The target is an ArsR family transcriptional regulator from a Deltaproteobacteria bacterium.

Target sequence: MHWDYWADLLKAMAHPIRLKILERLLEDDACVKDLWGCLDLPQAVVSQHLAILRNKGIVKCQREGNTVRYYVRDPKVREIIIMLKEEKDASV

Starting nanobody, numbered sequentially along the chain: QVQLVESGGGLVQVGGSLRLSCVVSGSDSNNYIMGWYRQAPGKRREMVADITPGGLTLYAGSVKGRFTISRDNAKKTSYLQMNNVKPEDTGVYYCRLILDIIYWGQGTQVTVSS

Modelled complex:
């Protein structure tokens, strides 16, 4: 059981902006190169939170031609966000 | 080296069904995230369905209740069952795998005719 791993992962996700970033990266690849516009947040704010997620290995980027795609690499993070999304949709 | 091969695309009538397959080769691990994306002419590529190694699924709102993503880890294959298809489902369907990096298939055309 790797509770230290899970604790570090959950701490890295524990911010409303970072949760919004993660949700958006799962739903709409088209916003990858203009994520701040899609979230209606300043570029600097989004970049700061993306750096936190990247430093923890939760989000990665990959060059695709002239663009860079950000994606959620960690499959456990994806599962957590999917579960939270289903709770959000069910509660509304 | 990881390769993705889509199949099952073609012509389907409105209200009909079609099943797409994506075979993964070149990976010994099943610890990958598999998804289906589509792109209609003049539009951006959009997520259709996603499935984790643990079997949790995510669907675009436009296909929820009509499409089902599944995976067979023994065959290294993902399926997209498309039911009750609509004209707006027309496009090129790509499978996408996330392992060490993102891998994309070459795409398979789905055309919904009335």
């Amino acid at each position: 059981m790797h509770w230290d791993y899970w604790a570090d992962l959950l701490k890295a996700m524990a911010h409303p902006i970072r949760l919004k970033i993660l949700e958006r990266l799962l739903e709409d690849d088209a916003c990858v190169k203009d994520l701040w516009g899609c979230l209606d947040l300043p570029q600097a704010v989004v970049s700061q939170h993306l750096a936190i997620l990247r430093n923890k290995g939760i989000v990665k980027c990959q060059r695709e031609g002239n663009t860079v795609r950000y994606y959620v690499r960690d499959p456990k993070v994806r599962e957590i966000i999917i579960m939270l999304k289903e709770e959000k949709d069910a509660s509304v | 080296q990881v390769q993705l091969v889509e199949s099952g695309g073609g012509l389907v009538q409105v209200g009909g069904s079609l099943r797409l397959s994506c075979v993964v080769s070149g990976s010994d691990s099943n610890n990958y995230i598999m998804g289906w994306y589509r792109q209609a002419p003049g539009k951006r590529r959009e997520m259709v369905a996603d499935i984790t190694p643990g079997g949790l699924t995510l669907y675009a709102g436009s296909v929820k209740g009509r499409f089902t993503i599944s995976r067979d880890n023994a065959k290294k294959t993902s399926y997209l069952q498309m039911n009750n298809v609509k004209p707006e489902d027309t496009g090129v369907y790509y499978c996408r795998l996330i392992l060490d990096i993102i891998y994309w298939g070459q795409g398979t055309q789905v055309t919904v005719s009335s």

Every structure and binding outcome here comes from computation rather than experiment.

## Mutant 1

The combination I33L, G55T, I101V and I102V, compared with the starting template, is predicted to reduce affinity. In the template, I33 rests against the target's P75 and R78, while I102 lies against its R69 and Y71 and makes a backbone hydrogen bond to its Q62. G55 and I101 are peripheral. The mutant has no reliable modelled placement, so its new contacts are unknown, but even conservative changes of shape may disturb the fit.

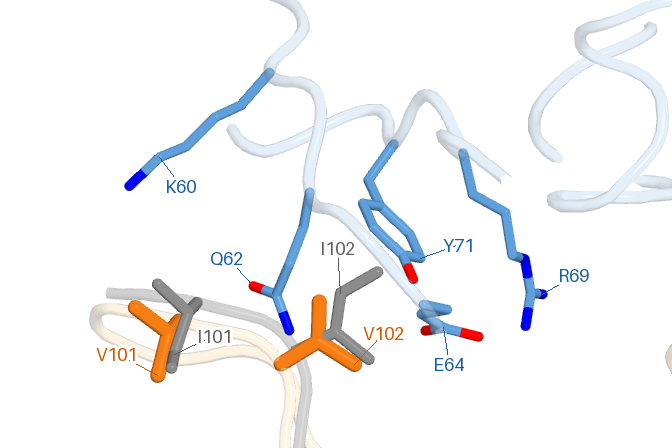
I102V and I101V near target K60, Q62, E64, R69 and Y71, with old side chains gray, new ones orange and target residues blue. In every panel, a dashed line is a polar contact in that particular model; some don't hold up in repeat predictions, and the text doesn't count them.

## Mutant 2

Introduced into the template, D50E, T52I, G54K and L56P produce a large loss in predicted binding. These CDR2 positions grip a target helix: D50 forms a salt bridge with its R78, T52 and the G54 backbone hydrogen-bond to its E79, and L56 covers its E79, I82 and M83. No dependable complex emerges. Isoleucine lacks threonine's hydroxyl and proline restricts the backbone, both plausible costs.

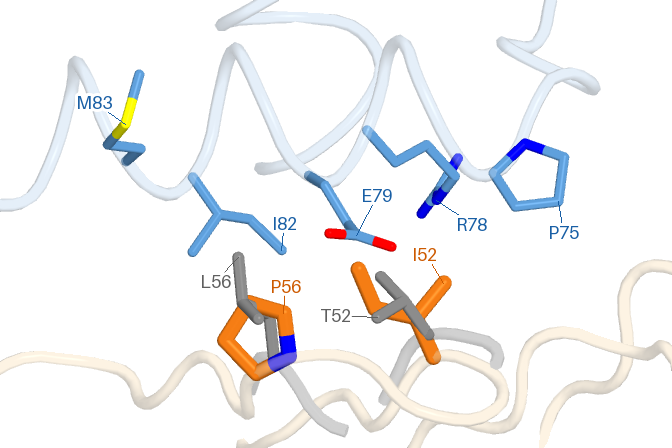
T52I and L56P near target P75, R78, E79, I82 and M83.

## Mutant 3

After T52S, T57A, D100R and I102V, predicted affinity is much lower. Serine could preserve the hydrogen bond to target E79, and T57 makes only marginal contact. D100, however, sits near the target's K60 and R73, where arginine would bring like charges together. That explanation is tentative, since the binder's position becomes uncertain.

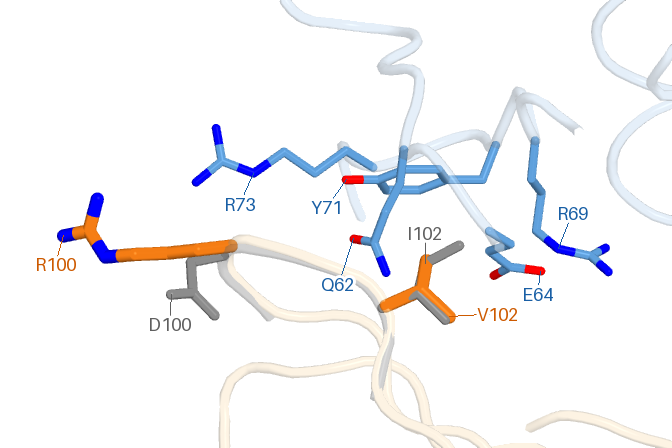
I102V and D100R, overlaid on the template's pose, near target Q62, E64, R69, Y71 and R73.

## Mutant 4

Together, N31S, D50E, L56F and D100Y are predicted to weaken binding sharply, and the model cannot place the mutant reliably. N31 only grazes target P75. Glutamate keeps the charge of D50 but may overreach target R78, while the two aromatic rings add bulk beside the target's I82 and R73.

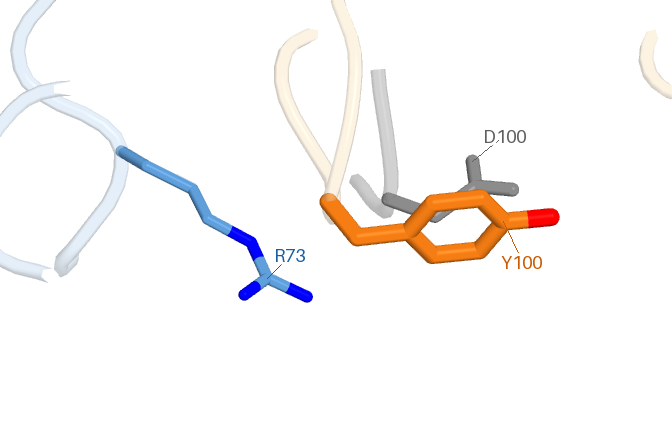
D100Y, overlaid on the template's pose, near target R73.

## Mutant 5

Adding N31V, T52K, P53I and I102F brings a large drop in predicted binding, with no trustworthy pose. Lysine might seem a good partner for target E79, but it is much longer than the threonine that already bonds there. P53I also replaces a rigid ring lying against target P75, and I102F may crowd target Y71.

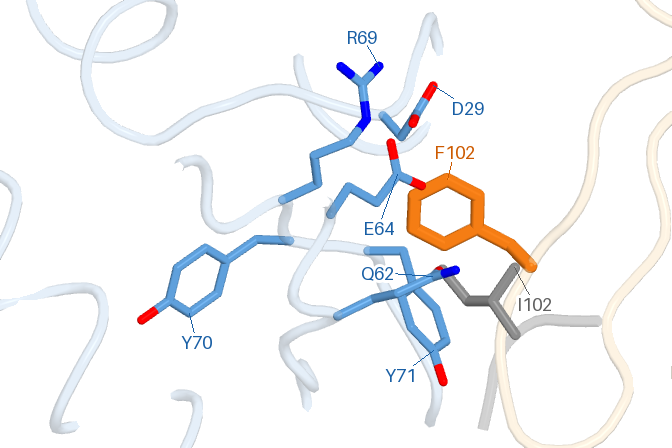
I102F near target D29, Q62, E64, R69 and Y71.

## Mutant 6

With D50S, P53D, L58F and D100A, modelled affinity is far lower and the binding mode is unresolved. Serine cannot form the salt bridge to target R78, and aspartate puts a charge by the nonpolar target P75. Phenylalanine may also be too large where L58 nestles among the target's L26, I82 and K85.

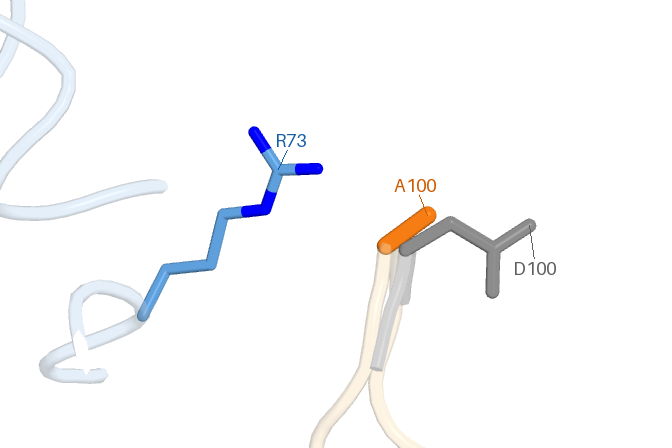
D100A, overlaid on the template's pose, near target R73.

## Mutant 7

The set I33V, G54R, L56V and L99E, compared with the template, is predicted to enhance affinity. R54 trades glycine's backbone hydrogen bond for a salt bridge with target E79. V33 still meets the target's P75 and R78, and V56 retains its E79 and I82 while releasing M83. E99 loses a backbone hydrogen bond to target R73, but the neighbouring D100 gains salt bridges with that arginine and target K60.

Better charge pairing probably contributes, although no single substitution can be credited. All four carry forward as the new template.

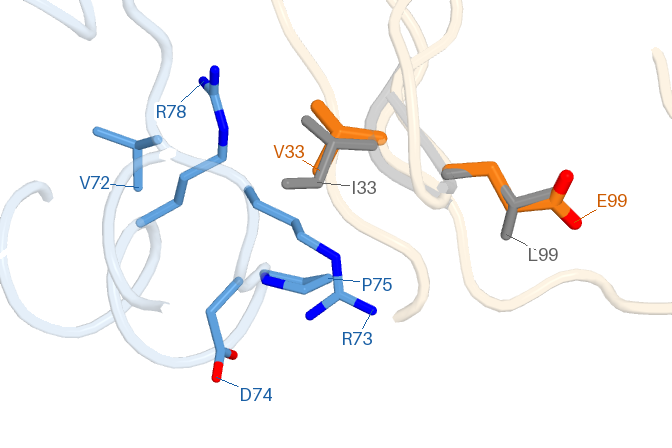
I33V and L99E near target V72, R73, D74, P75 and R78.

## Mutant 8

Introduced into this template, V33D, V56R, E99S and I101P cause a large loss in predicted binding and leave no credible pose. Both valines provide compact nonpolar contact, V33 with target P75 and V56 with target I82, so charged replacements may fit poorly. E99 and I101 touch the target only lightly.

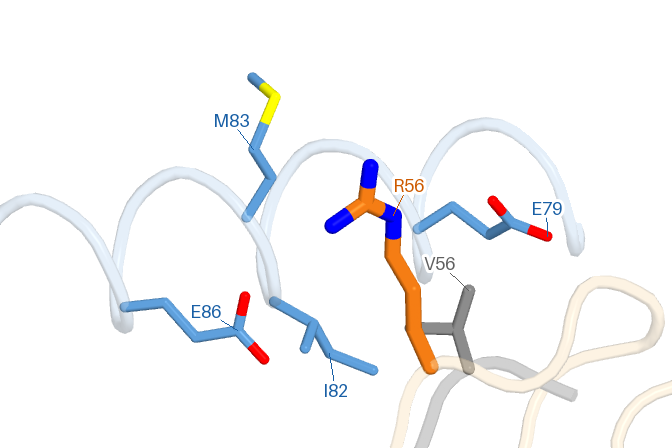
V56R near target E79, I82, M83 and E86.

## Mutant 9

After P53F, R54V, R96K and I98L, computed affinity is much lower, and the complex is poorly defined. Valine cannot sustain the salt bridge to target E79. The substitutions at 53 and 98 reshape surfaces that meet the target's P75 and Y71, while K96 retains a positive charge that lay close to target R78.

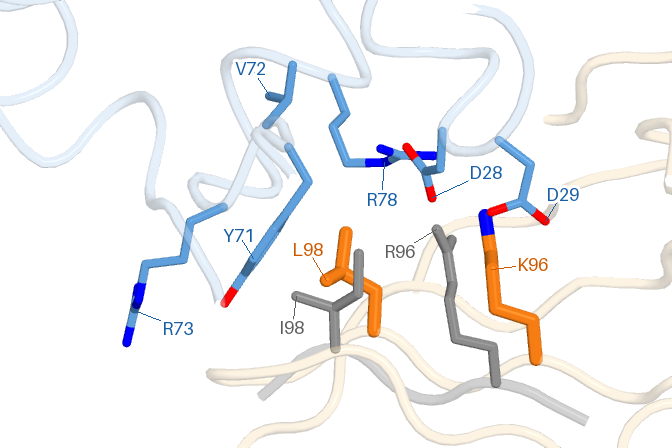
I98L and R96K near target D28, D29, Y71, V72, R73 and R78.

## Mutant 10

Combining N31I, T52S, T57S and E99Q is predicted to reduce affinity greatly. Here the new contacts can be read. S52 keeps the hydrogen bond to target E79, S57 and Q99 remain marginal, and I31 makes no lasting contact. The binder's D100 loses its salt bridge to target K60, but D50 and V56 gain backbone-mediated hydrogen bonds to target R78, and R96 no longer crowds that arginine. These mixed changes do not explain so large a loss.

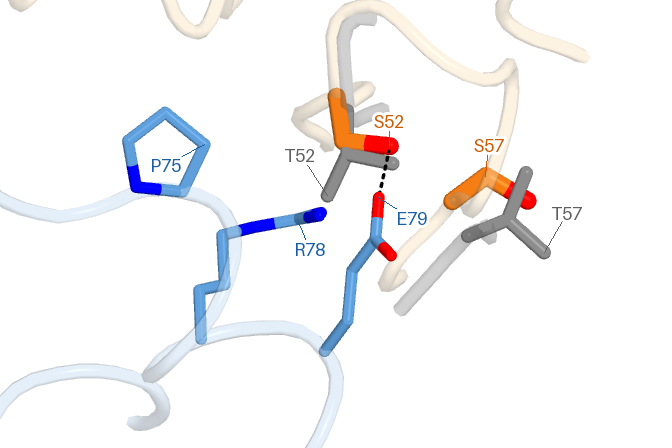
T52S and T57S near target P75, R78 and E79.

## Mutant 11

In the template, D50Y, T52V, R54A and L58F produce a steep decline in predicted binding. The first three remove the groups that pair with the target's R78 and E79, and F58 adds bulk by its L26 and I82. Losing that polar network could explain why the model finds no convincing arrangement.

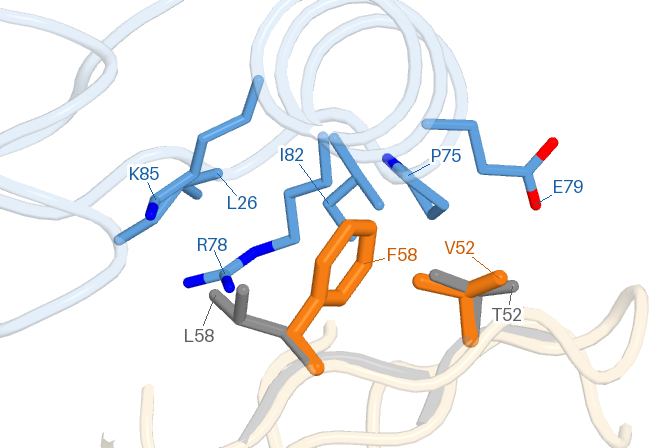
L58F and T52V, overlaid on the template's pose, near target L26, P75, R78, E79, I82 and K85.

## Mutant 12

After Y32V, L58Q, I101P and I102T, predicted affinity is higher. Q58 keeps leucine's contacts with the target's L26 and I82, and its amide adds a hydrogen bond to the L26 backbone. Position 32 stays off the interface, P101 is peripheral, and T102 gives up a backbone hydrogen bond to target Q62 and close contact with target Y71.

Elsewhere, the binder's M47 and E99 gain backbone hydrogen bonds to target D28 and Y71, respectively, while D100 loses those to target K60 and Y71. R96 is no longer close to target R78, although R44 now approaches the like-charged target R69. The benefit may come from this wider resettling as well as from Q58. All four substitutions join the template.

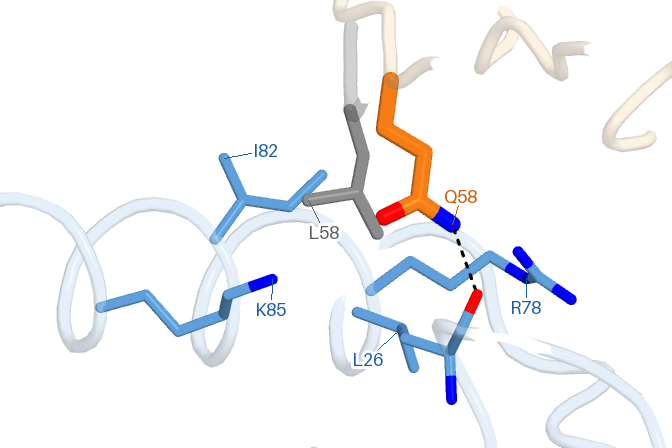
L58Q near target L26, R78, I82 and K85.

## Mutant 13

Relative to the updated template, N31Y, T52I, R54K and R96L are predicted to lower affinity sharply, with no reliable pose. R96 now forms a salt bridge with target D29, which leucine cannot make. I52 lacks the hydroxyl for target E79, and K54, though still positive, has less reach and fewer hydrogen-bond donors than arginine.

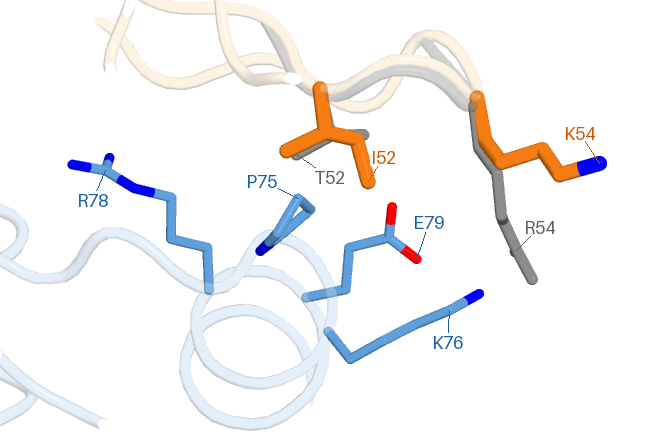
T52I and R54K, overlaid on the template's pose, near target P75, K76, R78 and E79.

## Mutant 14

Introducing V33E, V56L, I98L and P101M gives a large loss in predicted binding and an uncertain placement. Glutamate could in principle pair with target R78, but it replaces the nonpolar contact with target P75. L98 changes the branching against target Y71. Leucine at 56 was accommodated in the starting design, so it is a less obvious culprit.

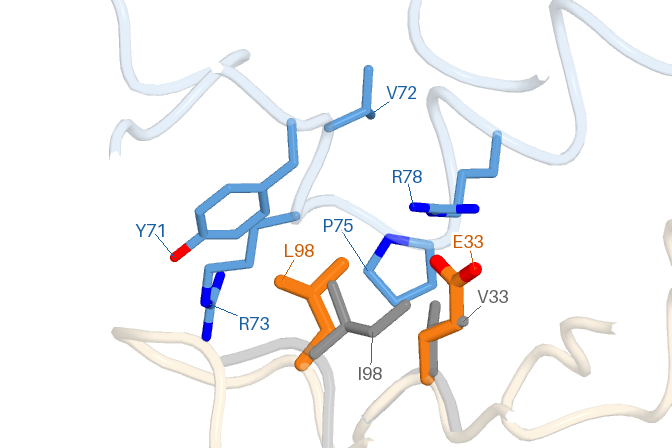
I98L and V33E, overlaid on the template's pose, near target Y71, V72, R73, P75 and R78.

## Mutant 15

Following V33A, R96E, I98R and D100E, expected affinity is far lower, and the binder has no well-defined position. E96 would face target D29 with a like charge, and R98 brings positive charge toward target R73. Alanine offers target P75 less surface, while E100 lengthens the side chain that bridges to target K60.

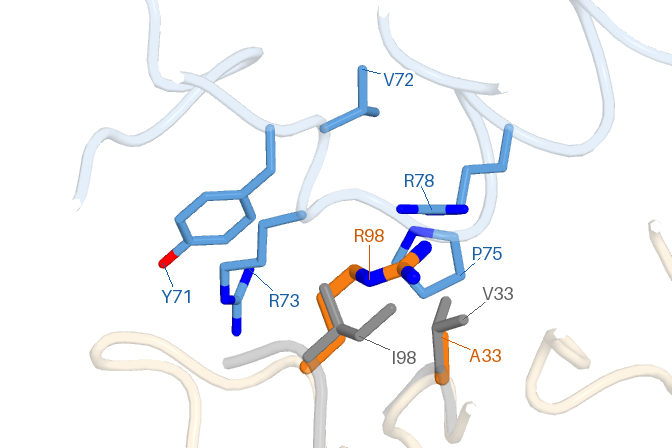
I98R and V33A, overlaid on the template's pose, near target Y71, V72, R73, P75 and R78.

## Mutant 16

The group V33T, R54Y, V56L and Q58L is predicted to reduce affinity substantially. Tyrosine lacks the charge for target E79, leucine at 58 cannot hydrogen-bond to the target's L26 backbone, and T33 places a hydroxyl by target P75. With no dependable structure, these possible costs cannot be separated.

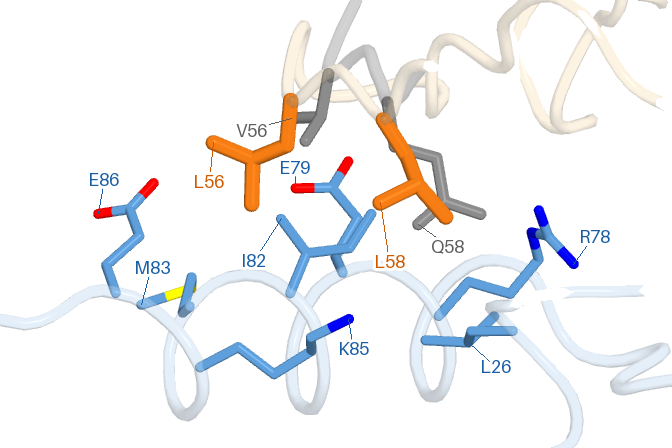
Q58L and V56L near target L26, R78, E79, I82, M83, K85 and E86.

## Mutant 17

Placed in the template, D50Y, T52M, R54K and D100P produce a major loss in predicted binding. The acids that pair with the target's R78 and K60 both disappear, as does the hydroxyl serving its E79. These losses on both CDR2 and CDR3 may be why no convincing complex forms in the model.

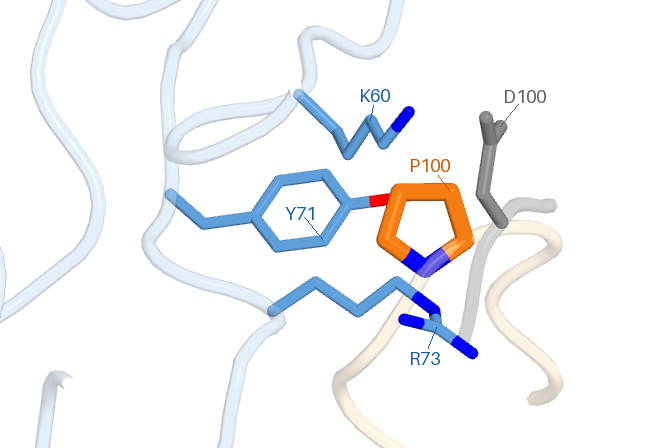
D100P, overlaid on the template's pose, near target K60, Y71 and R73.

## Mutant 18

After V33K, T52S, I98F and E99I, predicted affinity is much lower and the pose is unreliable. K33 would put a positive charge beside target R78, and F98 may crowd target Y71. E99 forms a salt bridge with target R73 in this template, which isoleucine cannot preserve.

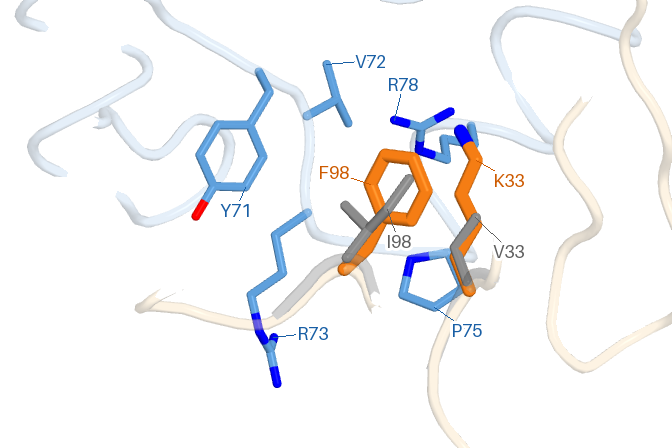
V33K and I98F, overlaid on the template's pose, near target Y71, V72, R73, P75 and R78.

## Mutant 19

Compared with the template, R54Y, Q58L, E99Q and T102I are predicted to weaken binding greatly. Y54 still lies against target E79, but without a salt bridge. L58 touches target L26 yet loses the hydrogen bond and the contact with target I82. Q99 only brushes the target's Y71 and R73, the binder's M47 loses its bond to target D28, and R96 returns to the vicinity of target R78.

I102 recovers its backbone bond to target Q62, and R44 is no longer near target R69, but these gains apparently cannot offset the polar losses.

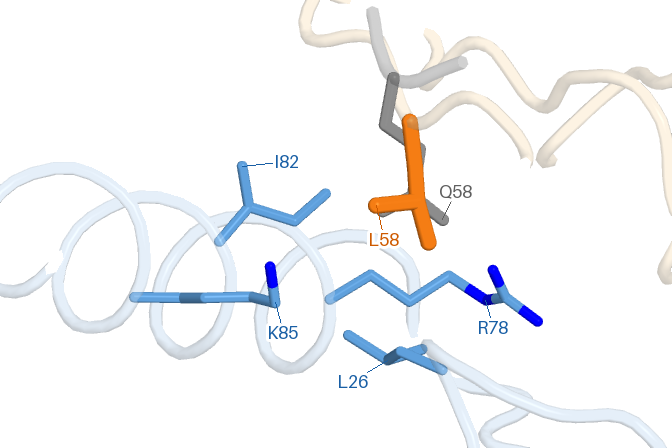
Q58L near target L26, R78, I82 and K85.

## What the predictions favor

The best design is mutant 12, with a confidently modelled interface and far better predicted binding than the start. It carries Y32V, I33V, G54R, L56V, L58Q, L99E, I101P and I102T.

Final sequence: QVQLVESGGGLVQVGGSLRLSCVVSGSDSNNVVMGWYRQAPGKRREMVADITPRGVTQYAGSVKGRFTISRDNAKKTSYLQMNNVKPEDTGVYYCRLIEDPTYWGQGTQVTVSS

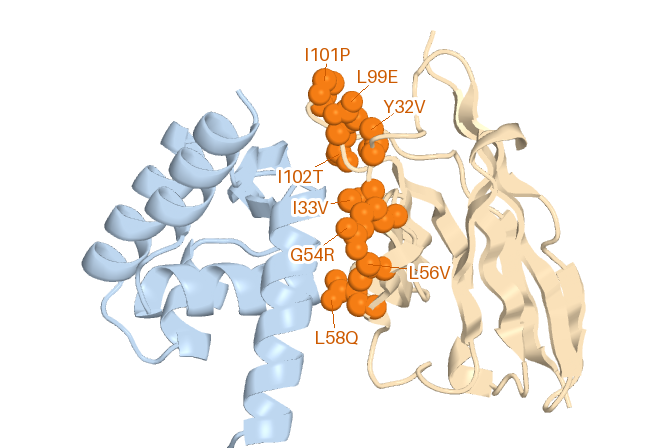
The final complex, with the target pale blue, the binder pale orange and side chains that differ from the start as orange spheres.

Because substitutions always came in groups, each positional preference is an inference. Along the target's helix, the predictions favor a short acid, D50, for R78, with T52's hydroxyl and R54's positive charge for E79. Compact nonpolar binder residues complete the fit: V33 and P53 against target P75, and V56 against target I82. At 58, glutamine both fills space and bonds to the target's L26 backbone.

In CDR3, they favor R96 opposite target D29, I98 against target Y71, and acids at 99 and 100 for the target's R73 and K60. Framework M47 adds a backbone bond to target D28, while positions 101 and 102 need little direct contact.

The changes to avoid are those that remove these charge pairs, put charges at 33 or 56, or add aromatic bulk to the close-fitting positions. Even D50E, R54K and I98L appear only in mutants with much weaker predicted binding, suggesting that this target needs the right side-chain length and shape as well as the right charge.